Designing a minibinder against a DUF3887 domain-containing protein

The target is a DUF3887 domain-containing protein from Deinococcus puniceus.

Target sequence: MNTHTPQQAVTEFLTLWQAGAYNEMARLLPKQGTPLKKQPVGKVRQTYRVRTLQTFVVLAAADTDPAAANVDVQLVYAEAGELHFKRWRFRMVHFGKGEQPVPRNRAQGRWKPQATYLLPDPPALRA

Starting binder: MATPEEEEIFITLLVHVLARLGIFGAREIRRLIRRHGLEAPVSPRVHRRIVRRARRVKRAAAQ

A model of the two together, with the target as the first chain:
């Protein structure tokens, strides 16, 4: 599936996590700020491989500028024998050549998750 | 209060978790619901719907 939107890119990334396809996940991450351009393997190991993703729902996307969007997701993963129901925000950036941010209307760009943030649990799950 | 949309998102996540883990016992399902924050105990009617959906998802994945 081609990933034209930040939501589709997040869906692809999470589907790979759910499948345990960690090498493929690493290829979808930006390489900026890593020695020898190997940051994706270390990040995947520290963030995603320690958890088994059971399922997810992509909630909403909000454009933050022409080359970036926030995509919120709700996840269920297993870690240390316990299930965790969490909300995460993916800061997605549309990268062109050389990992330069480019506007989303550029056909040759690719959405990559630049950062993830843990959001507070939604009130609906606790109220 | 949960909106209908928020409740449906939670139910969808729960259905897929139950199918993936093979959990269909009423006590275990109630425990997960209570632990993870639905506002009230689920009626037997809603409970049966959740179990039915989870079994359908599991059957589809086994194809």

Every structure and outcome here is a computed prediction, with no laboratory measurement of binding behind it.

With the starting binder as the working design, what happens if R20Y in its first helix is paired with H36F in its second?

Result: The mutant ranks lower. Binder Arg20 hydrogen-bonds to target Gln54, and binder His36 rests against target Phe85. With both replaced, the binder cannot be placed reliably on the target, so there are no new contacts to show which substitution is responsible.

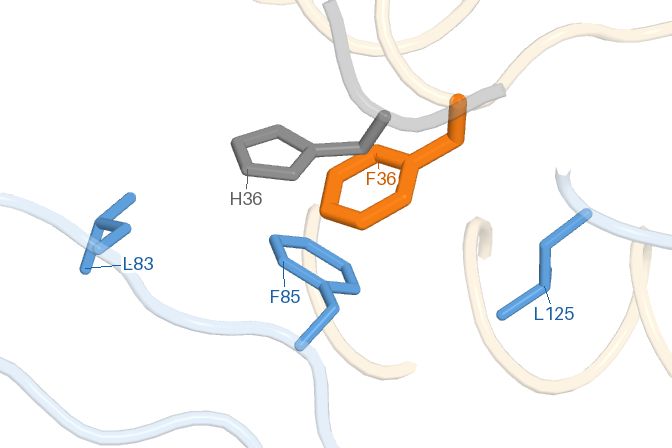
H36F, overlaid on the earlier pose near target Leu83, Phe85 and Leu125, with the old side chain gray, the new one orange and target residues blue. Throughout, dashed lines are the polar contacts of just the one model drawn; the text goes by what most predictions agree on, which may be fewer bonds.

What about H16R in the first helix together with L32F in the second?

Result: The calculation favors the pair, and it becomes the working design. Binder Arg16 keeps histidine's contact with target Thr55 and adds hydrogen bonds to that residue and the backbone of target Phe56. Binder Phe32 lies against target Leu83, which leucine only grazed. Elsewhere, binder Leu38 meets target Phe85, while binder Arg20 and Leu21 let go of target Gln54 and Leu83, respectively. Longer reach plausibly helps at both substituted positions, though this mutant cannot divide the credit.

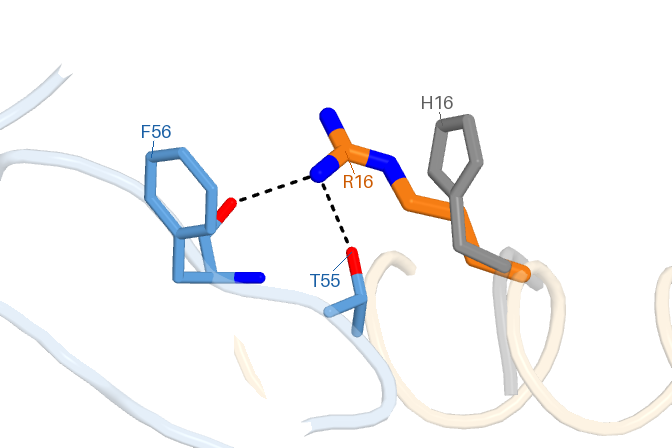
H16R beside target Thr55 and Phe56.

How does F10E, which trades a ring for an acid in the first helix, fare?

Result: Predicted affinity is lower. Binder Phe10 sits against target Phe85 and Leu125. Glutamate touches target Pro122, Ala124 and Leu125 and hydrogen-bonds to the Leu125 backbone, but leaves Phe85. The new bond probably cannot repay the loss of aromatic packing and the cost of putting a charge among nonpolar groups.

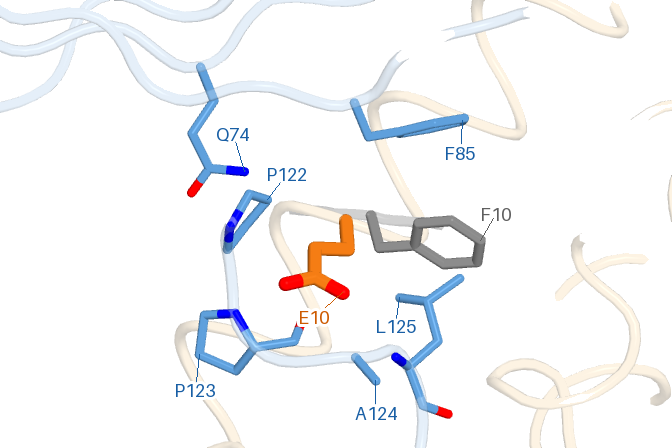
F10E with target Gln74, Phe85 and Pro122 through Leu125.

And L21R, which puts a positive charge farther along that helix?

Result: This mutant ranks higher and is carried forward. Binder Leu21 has no consistent partner on the target, whereas arginine hydrogen-bonds to target Gln54. A long hydrogen-bond donor suits a glutamine amide, and it seems to come without sacrificing any existing contact.

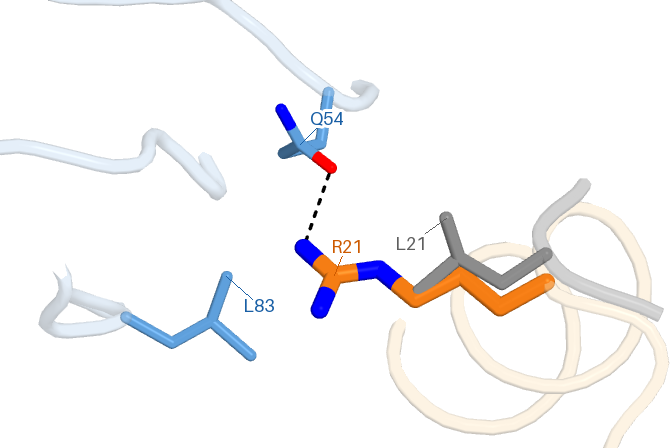
L21R near target Gln54 and Leu83.

What follows from making L14M and R16D together in the first helix?

Result: The pair is strongly disfavored. Binder Met14 touches target Phe85 just as leucine does, but binder Asp16 loses arginine's hold on target Thr55 and Phe56. Binder Arg21 also trades its bond to target Gln54 for contact with target Leu83. Aspartate looks too short to reach the target strand, although methionine may share the blame.

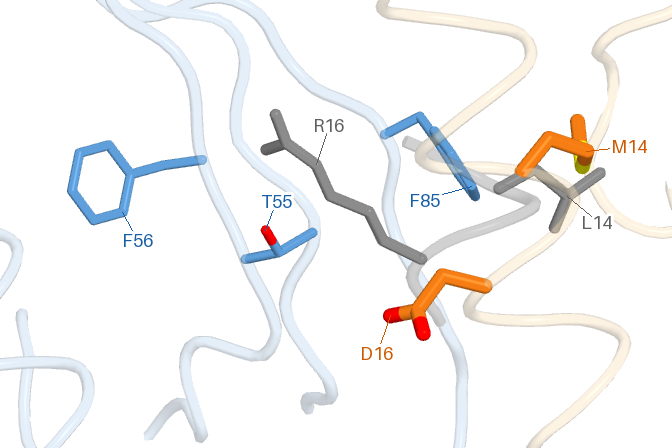
R16D and L14M with target Thr55, Phe56 and Phe85.

What if two side chains are trimmed, with T12S in the first helix and A40G in a loop?

Result: Predicted affinity is higher, and both substitutions join the working design. The contacts do not explain why. Binder position 12 has no lasting contact with the target before or after, and position 40 only brushes target Ala127 in either form.

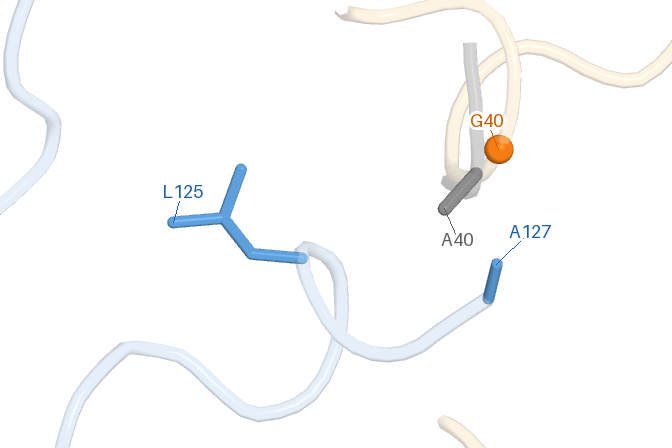
A40G near target Leu125 and Ala127.

How does the binder respond to A2L in its opening loop plus L13I in the first helix?

Result: The mutant ranks far lower. In the working design, binder Ala2 touches target Ala124, and binder Leu13 nestles among target Thr55, Val57, Gln74 and Val76. The mutant has no dependable placement. Isoleucine branches closer to the backbone than leucine and may fit those strands poorly, but this pair alone cannot establish that.

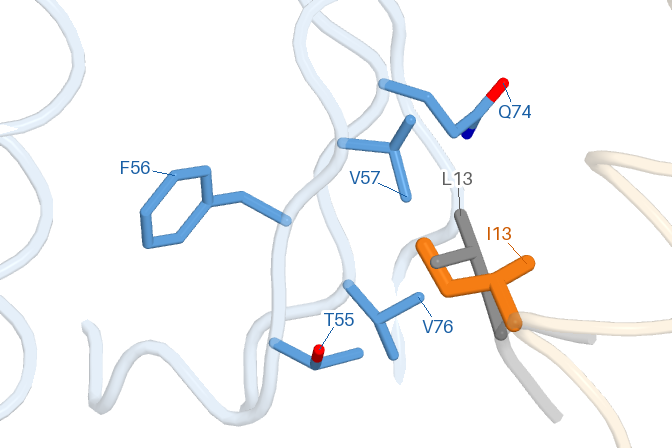
L13I among target Thr55, Phe56, Val57, Gln74 and Val76.

What does the charge reversal R16E do on its own?

Result: It is expected to hurt binding greatly. Binder Glu16 still touches and hydrogen-bonds to target Thr55, but the bond to the target Phe56 backbone disappears. Binder Phe10 also leaves target Ala124, while binder His36 gains a bond to the target Leu83 backbone. Arginine can donate a hydrogen bond to a backbone carbonyl and a carboxylate cannot, a likely explanation that also fits the aspartate mutant.

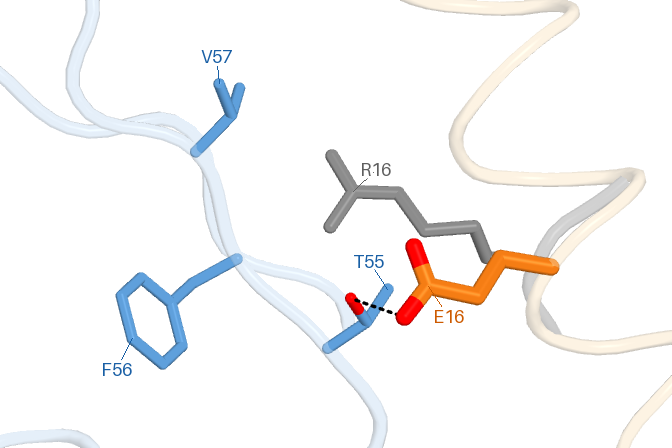
R16E alongside target Thr55, Phe56 and Val57.

Where does a mutant with two new phenylalanines, L13F and P41F, land?

Result: It lands far below the working design. Binder Leu13 normally fits against the target strands around Val57 and Val76, and binder Pro41 leans on target Leu125 from a loop. No trustworthy arrangement emerges for the mutant. A ring may crowd position 13, removing proline may loosen the loop, or both.

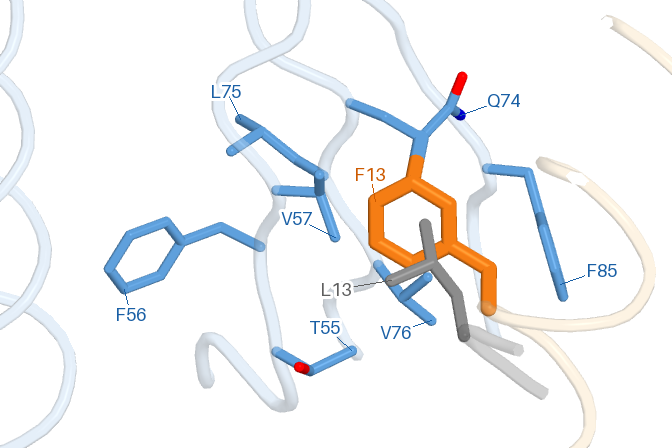
L13F with target Thr55 through Val57, Gln74 through Val76, and Phe85.

What about I9F and L13Y, a turn apart on the first helix?

Result: The calculation heavily disfavors them. Binder Ile9 contacts target Leu59, extending the strip that binder Leu13 covers, and with both replaced the binder's position becomes uncertain. These strands may prefer compact aliphatic side chains to rings, though the two effects cannot be separated.

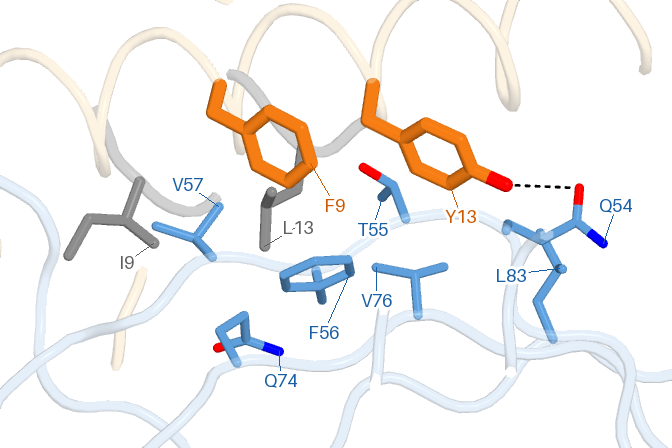
L13Y and I9F with target Gln54 through Val57, Gln74, Val76 and Leu83.

How do F32D in the second helix and G40V in the loop after it change things?

Result: Predicted affinity is much lower. Binder Asp32 gives up the contact with target Leu83, a poor partner for a short, charged side chain. Binder Val40 reaches target Leu125, but binder Pro41 loses it, and binder Glu6 and Phe10 lose target Pro123 and Ala124, respectively. Binder Glu39 also comes near target Asp121. Lost packing and repulsion between these acids could both contribute.

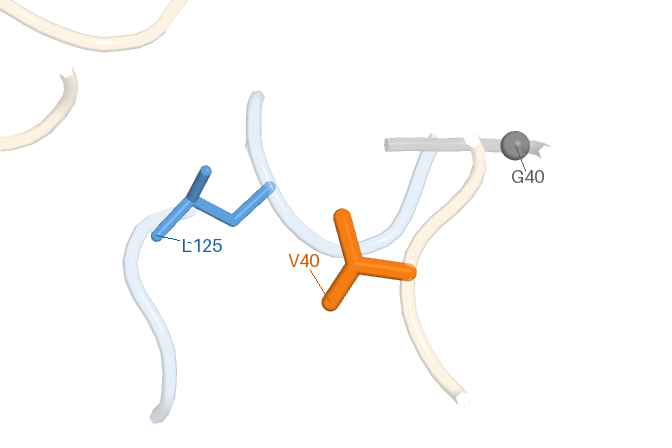
G40V by target Leu125, with the earlier binder overlaid on the new pose.

What happens when E6D shortens an acid in the first helix and F32L restores the original leucine?

Result: The mutant ranks lower. Binder Asp6 keeps glutamate's salt bridge to target Arg87, while its packing moves from target Pro123 to Pro122. Binder Leu32 only skims target Leu83, and binder Phe10 loses target Ala124. New contacts from binder Ile9 and His36 apparently do not compensate. This fits a benefit from the larger ring at position 32, without isolating it.

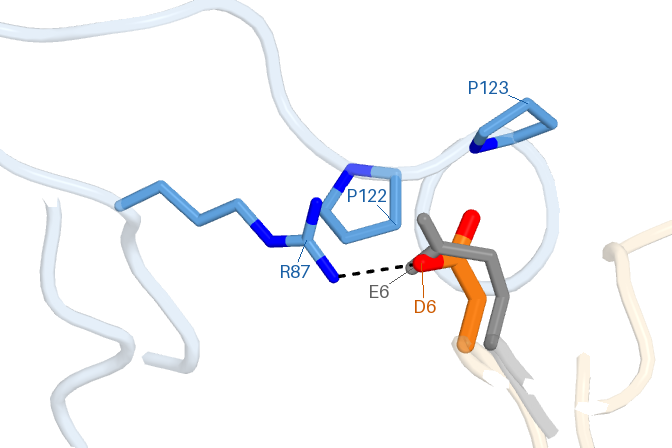
E6D with target Arg87, Pro122 and Pro123.

What is the effect of V17A, a single substitution in the first helix?

Result: It is strongly disfavored. Binder Val17 meets target Val76, and with alanine there the calculation finds no convincing way to seat the binder. Since nothing else is substituted, this small hydrophobic contact appears to be an important anchor.

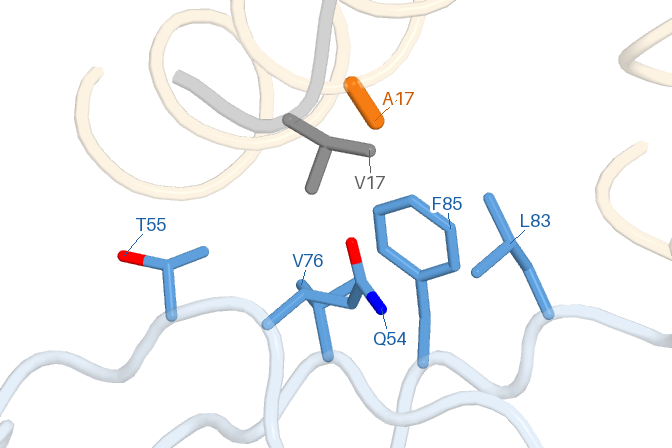
V17A with target Gln54, Thr55, Val76, Leu83 and Phe85.

And L14F, which offers a ring to target Phe85?

Result: This mutant ranks far lower. Both leucine and phenylalanine at binder position 14 touch target Phe85, but in the mutant binder Leu38 no longer does. Meanwhile, binder Ile9 gains target Gln74, and binder His36 bonds to the target Leu83 backbone. The ring may displace its own neighbor, though the contacts only partly explain so large a drop.

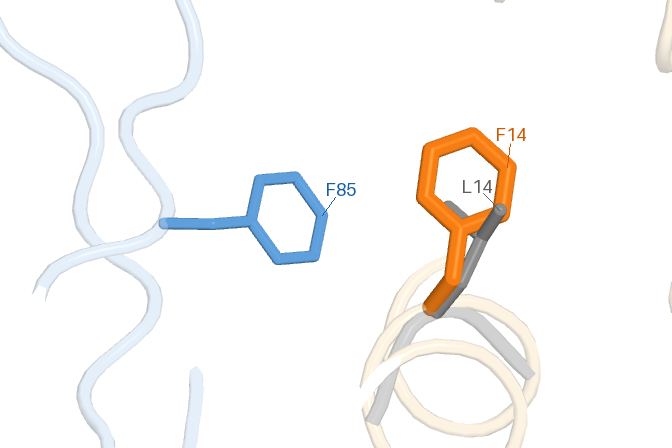
L14F next to target Phe85.

What if an arginine moves along the first helix, through E6R and R21S?

Result: The combination is expected to hurt binding badly. Binder Arg6 loses glutamate's salt bridge with target Arg87 and contact with target Pro123, instead bonding to target Gln18 and touching target Phe56. Binder Ser21 no longer holds target Gln54. The whole binder shifts, parting its Val17 from target Val76 and its Phe10 from target Ala124. Repulsion from Arg87 and serine's short reach may both encourage the move.

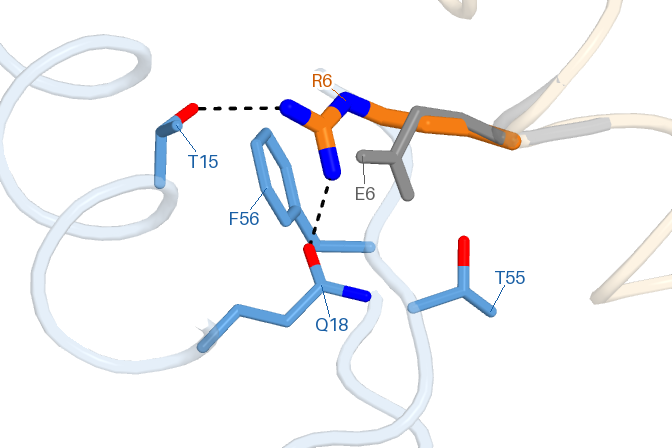
E6R with target Thr15, Gln18, Thr55 and Phe56, the earlier binder overlaid on the new pose.

How does a more hydrophobic first helix, carrying E6L and V17F, compare?

Result: Predicted affinity is far lower, and the modelled complex is unreliable. Leucine at binder position 6 cannot form the salt bridge to target Arg87, and phenylalanine at 17 may be too bulky against target Val76. Taken with V17A, this hints that valine is about the size the site accepts.

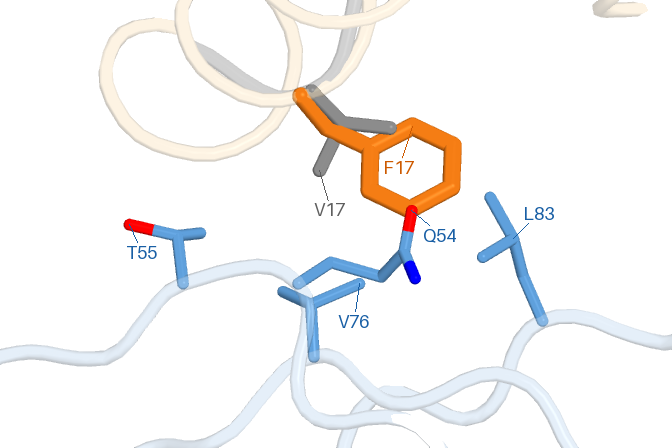
V17F overlaid on the earlier pose, near target Gln54, Thr55, Val76 and Leu83.

What do adjacent tryptophans, L13W and L14W, bring?

Result: They put the mutant far lower in rank, with no well-defined position on the target. The binder's leucines cover the target patch around Val76 and the nearby Phe85, where indole rings probably lack room. Every replacement tried for either leucine has come with a large loss, although only L14F is tested alone.

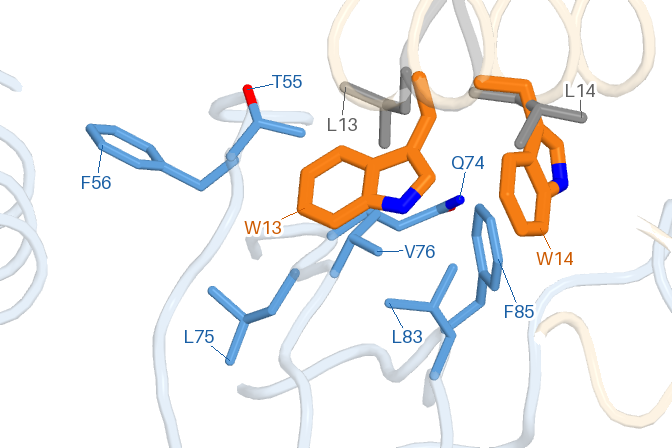
L13W and L14W overlaid on the earlier pose, with target residues including Thr55, Gln74, Val76 and Phe85.

What does A2L do by itself?

Result: The calculation disfavors it. Binder Leu2 touches target Pro122 and Leu125 as well as alanine's partner, Ala124. However, binder Glu6 slides from target Pro123 to Pro122, binder Ile9 swaps target Leu59 for Gln74, and binder Phe10 loses target Ala124. Extra contact at the tip seems to disturb the helix behind it. The loss is milder than when L13I accompanies it, suggesting that isoleucine adds a penalty of its own.

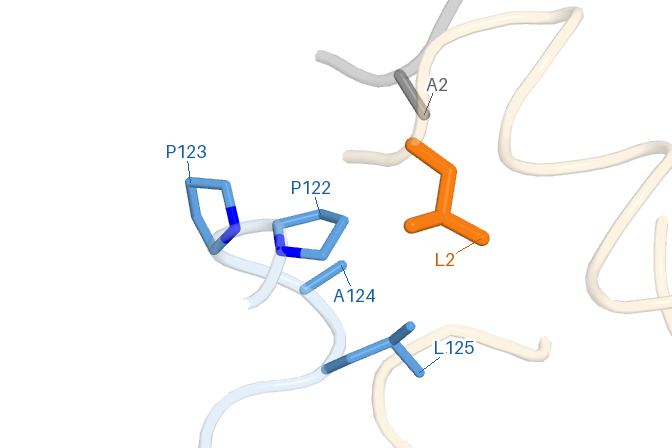
A2L beside target Pro122 through Leu125.

How does R20N, a shorter and neutral side chain in the first helix, fare?

Result: The ranking is essentially unchanged, and the working design keeps arginine. Binder Arg20 hydrogen-bonds to the backbone of target Gln54, a residue that asparagine hardly reaches. That bond appears to be worth little, perhaps because binder Arg21 also engages Gln54.

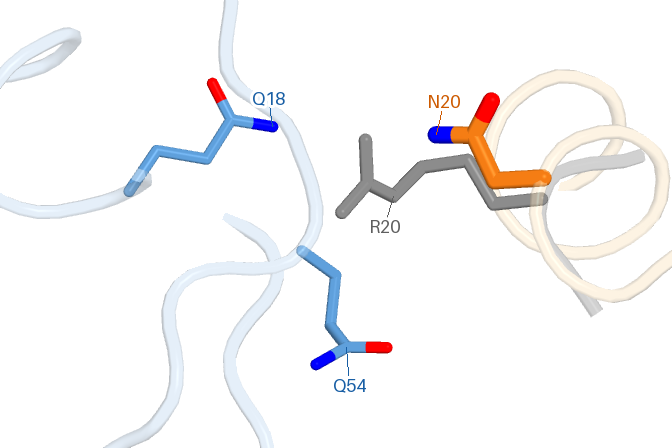
R20N near target Gln18 and Gln54.

The best design overall carries T12S, H16R, L21R, L32F and A40G. It ranks far higher than the starting binder, and its interface is predicted with confidence.

Final binder: MATPEEEEIFISLLVRVLARRGIFGAREIRRFIRRHGLEGPVSPRVHRRIVRRARRVKRAAAQ

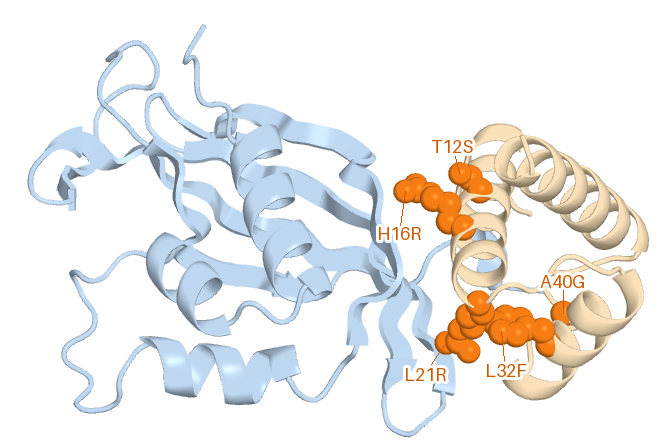
The final complex, with the target pale blue, the binder pale orange and side chains that differ from the start as orange spheres.

What, then, does this target want from a binder? The predictions favor a closely fitted hydrophobic face on the first helix. Binder Ile9 meets target Leu59, binder Leu13 sits among target Thr55, Val57, Gln74 and Val76, binder Val17 meets target Val76, and binder Phe10 and Leu14 share target Phe85. Around this core, binder Phe32 and His36 cover target Leu83, binder Leu38 adds to the packing around target Phe85, and binder Ala2, Phe10 and Pro41 engage target Ala124 and Leu125 between them.

At the edges, the predictions favor long polar side chains on the binder: glutamate at 6 to pair with target Arg87, arginine at 16 for target Thr55 and the Phe56 backbone, and arginine at 21 for target Gln54. Position 20 tolerates asparagine, while Ser12 and Gly40 are favored together for reasons the contacts do not reveal.

On the evidence of single substitutions, the predictions disfavor glutamate at binder position 10 or 16, alanine at 17, phenylalanine at 14 and leucine at 2. Paired substitutions also caution against replacing Leu13, removing the negative charge at 6 or giving up the ring at 32. On this surface, a new contact has to be weighed against the ones it displaces.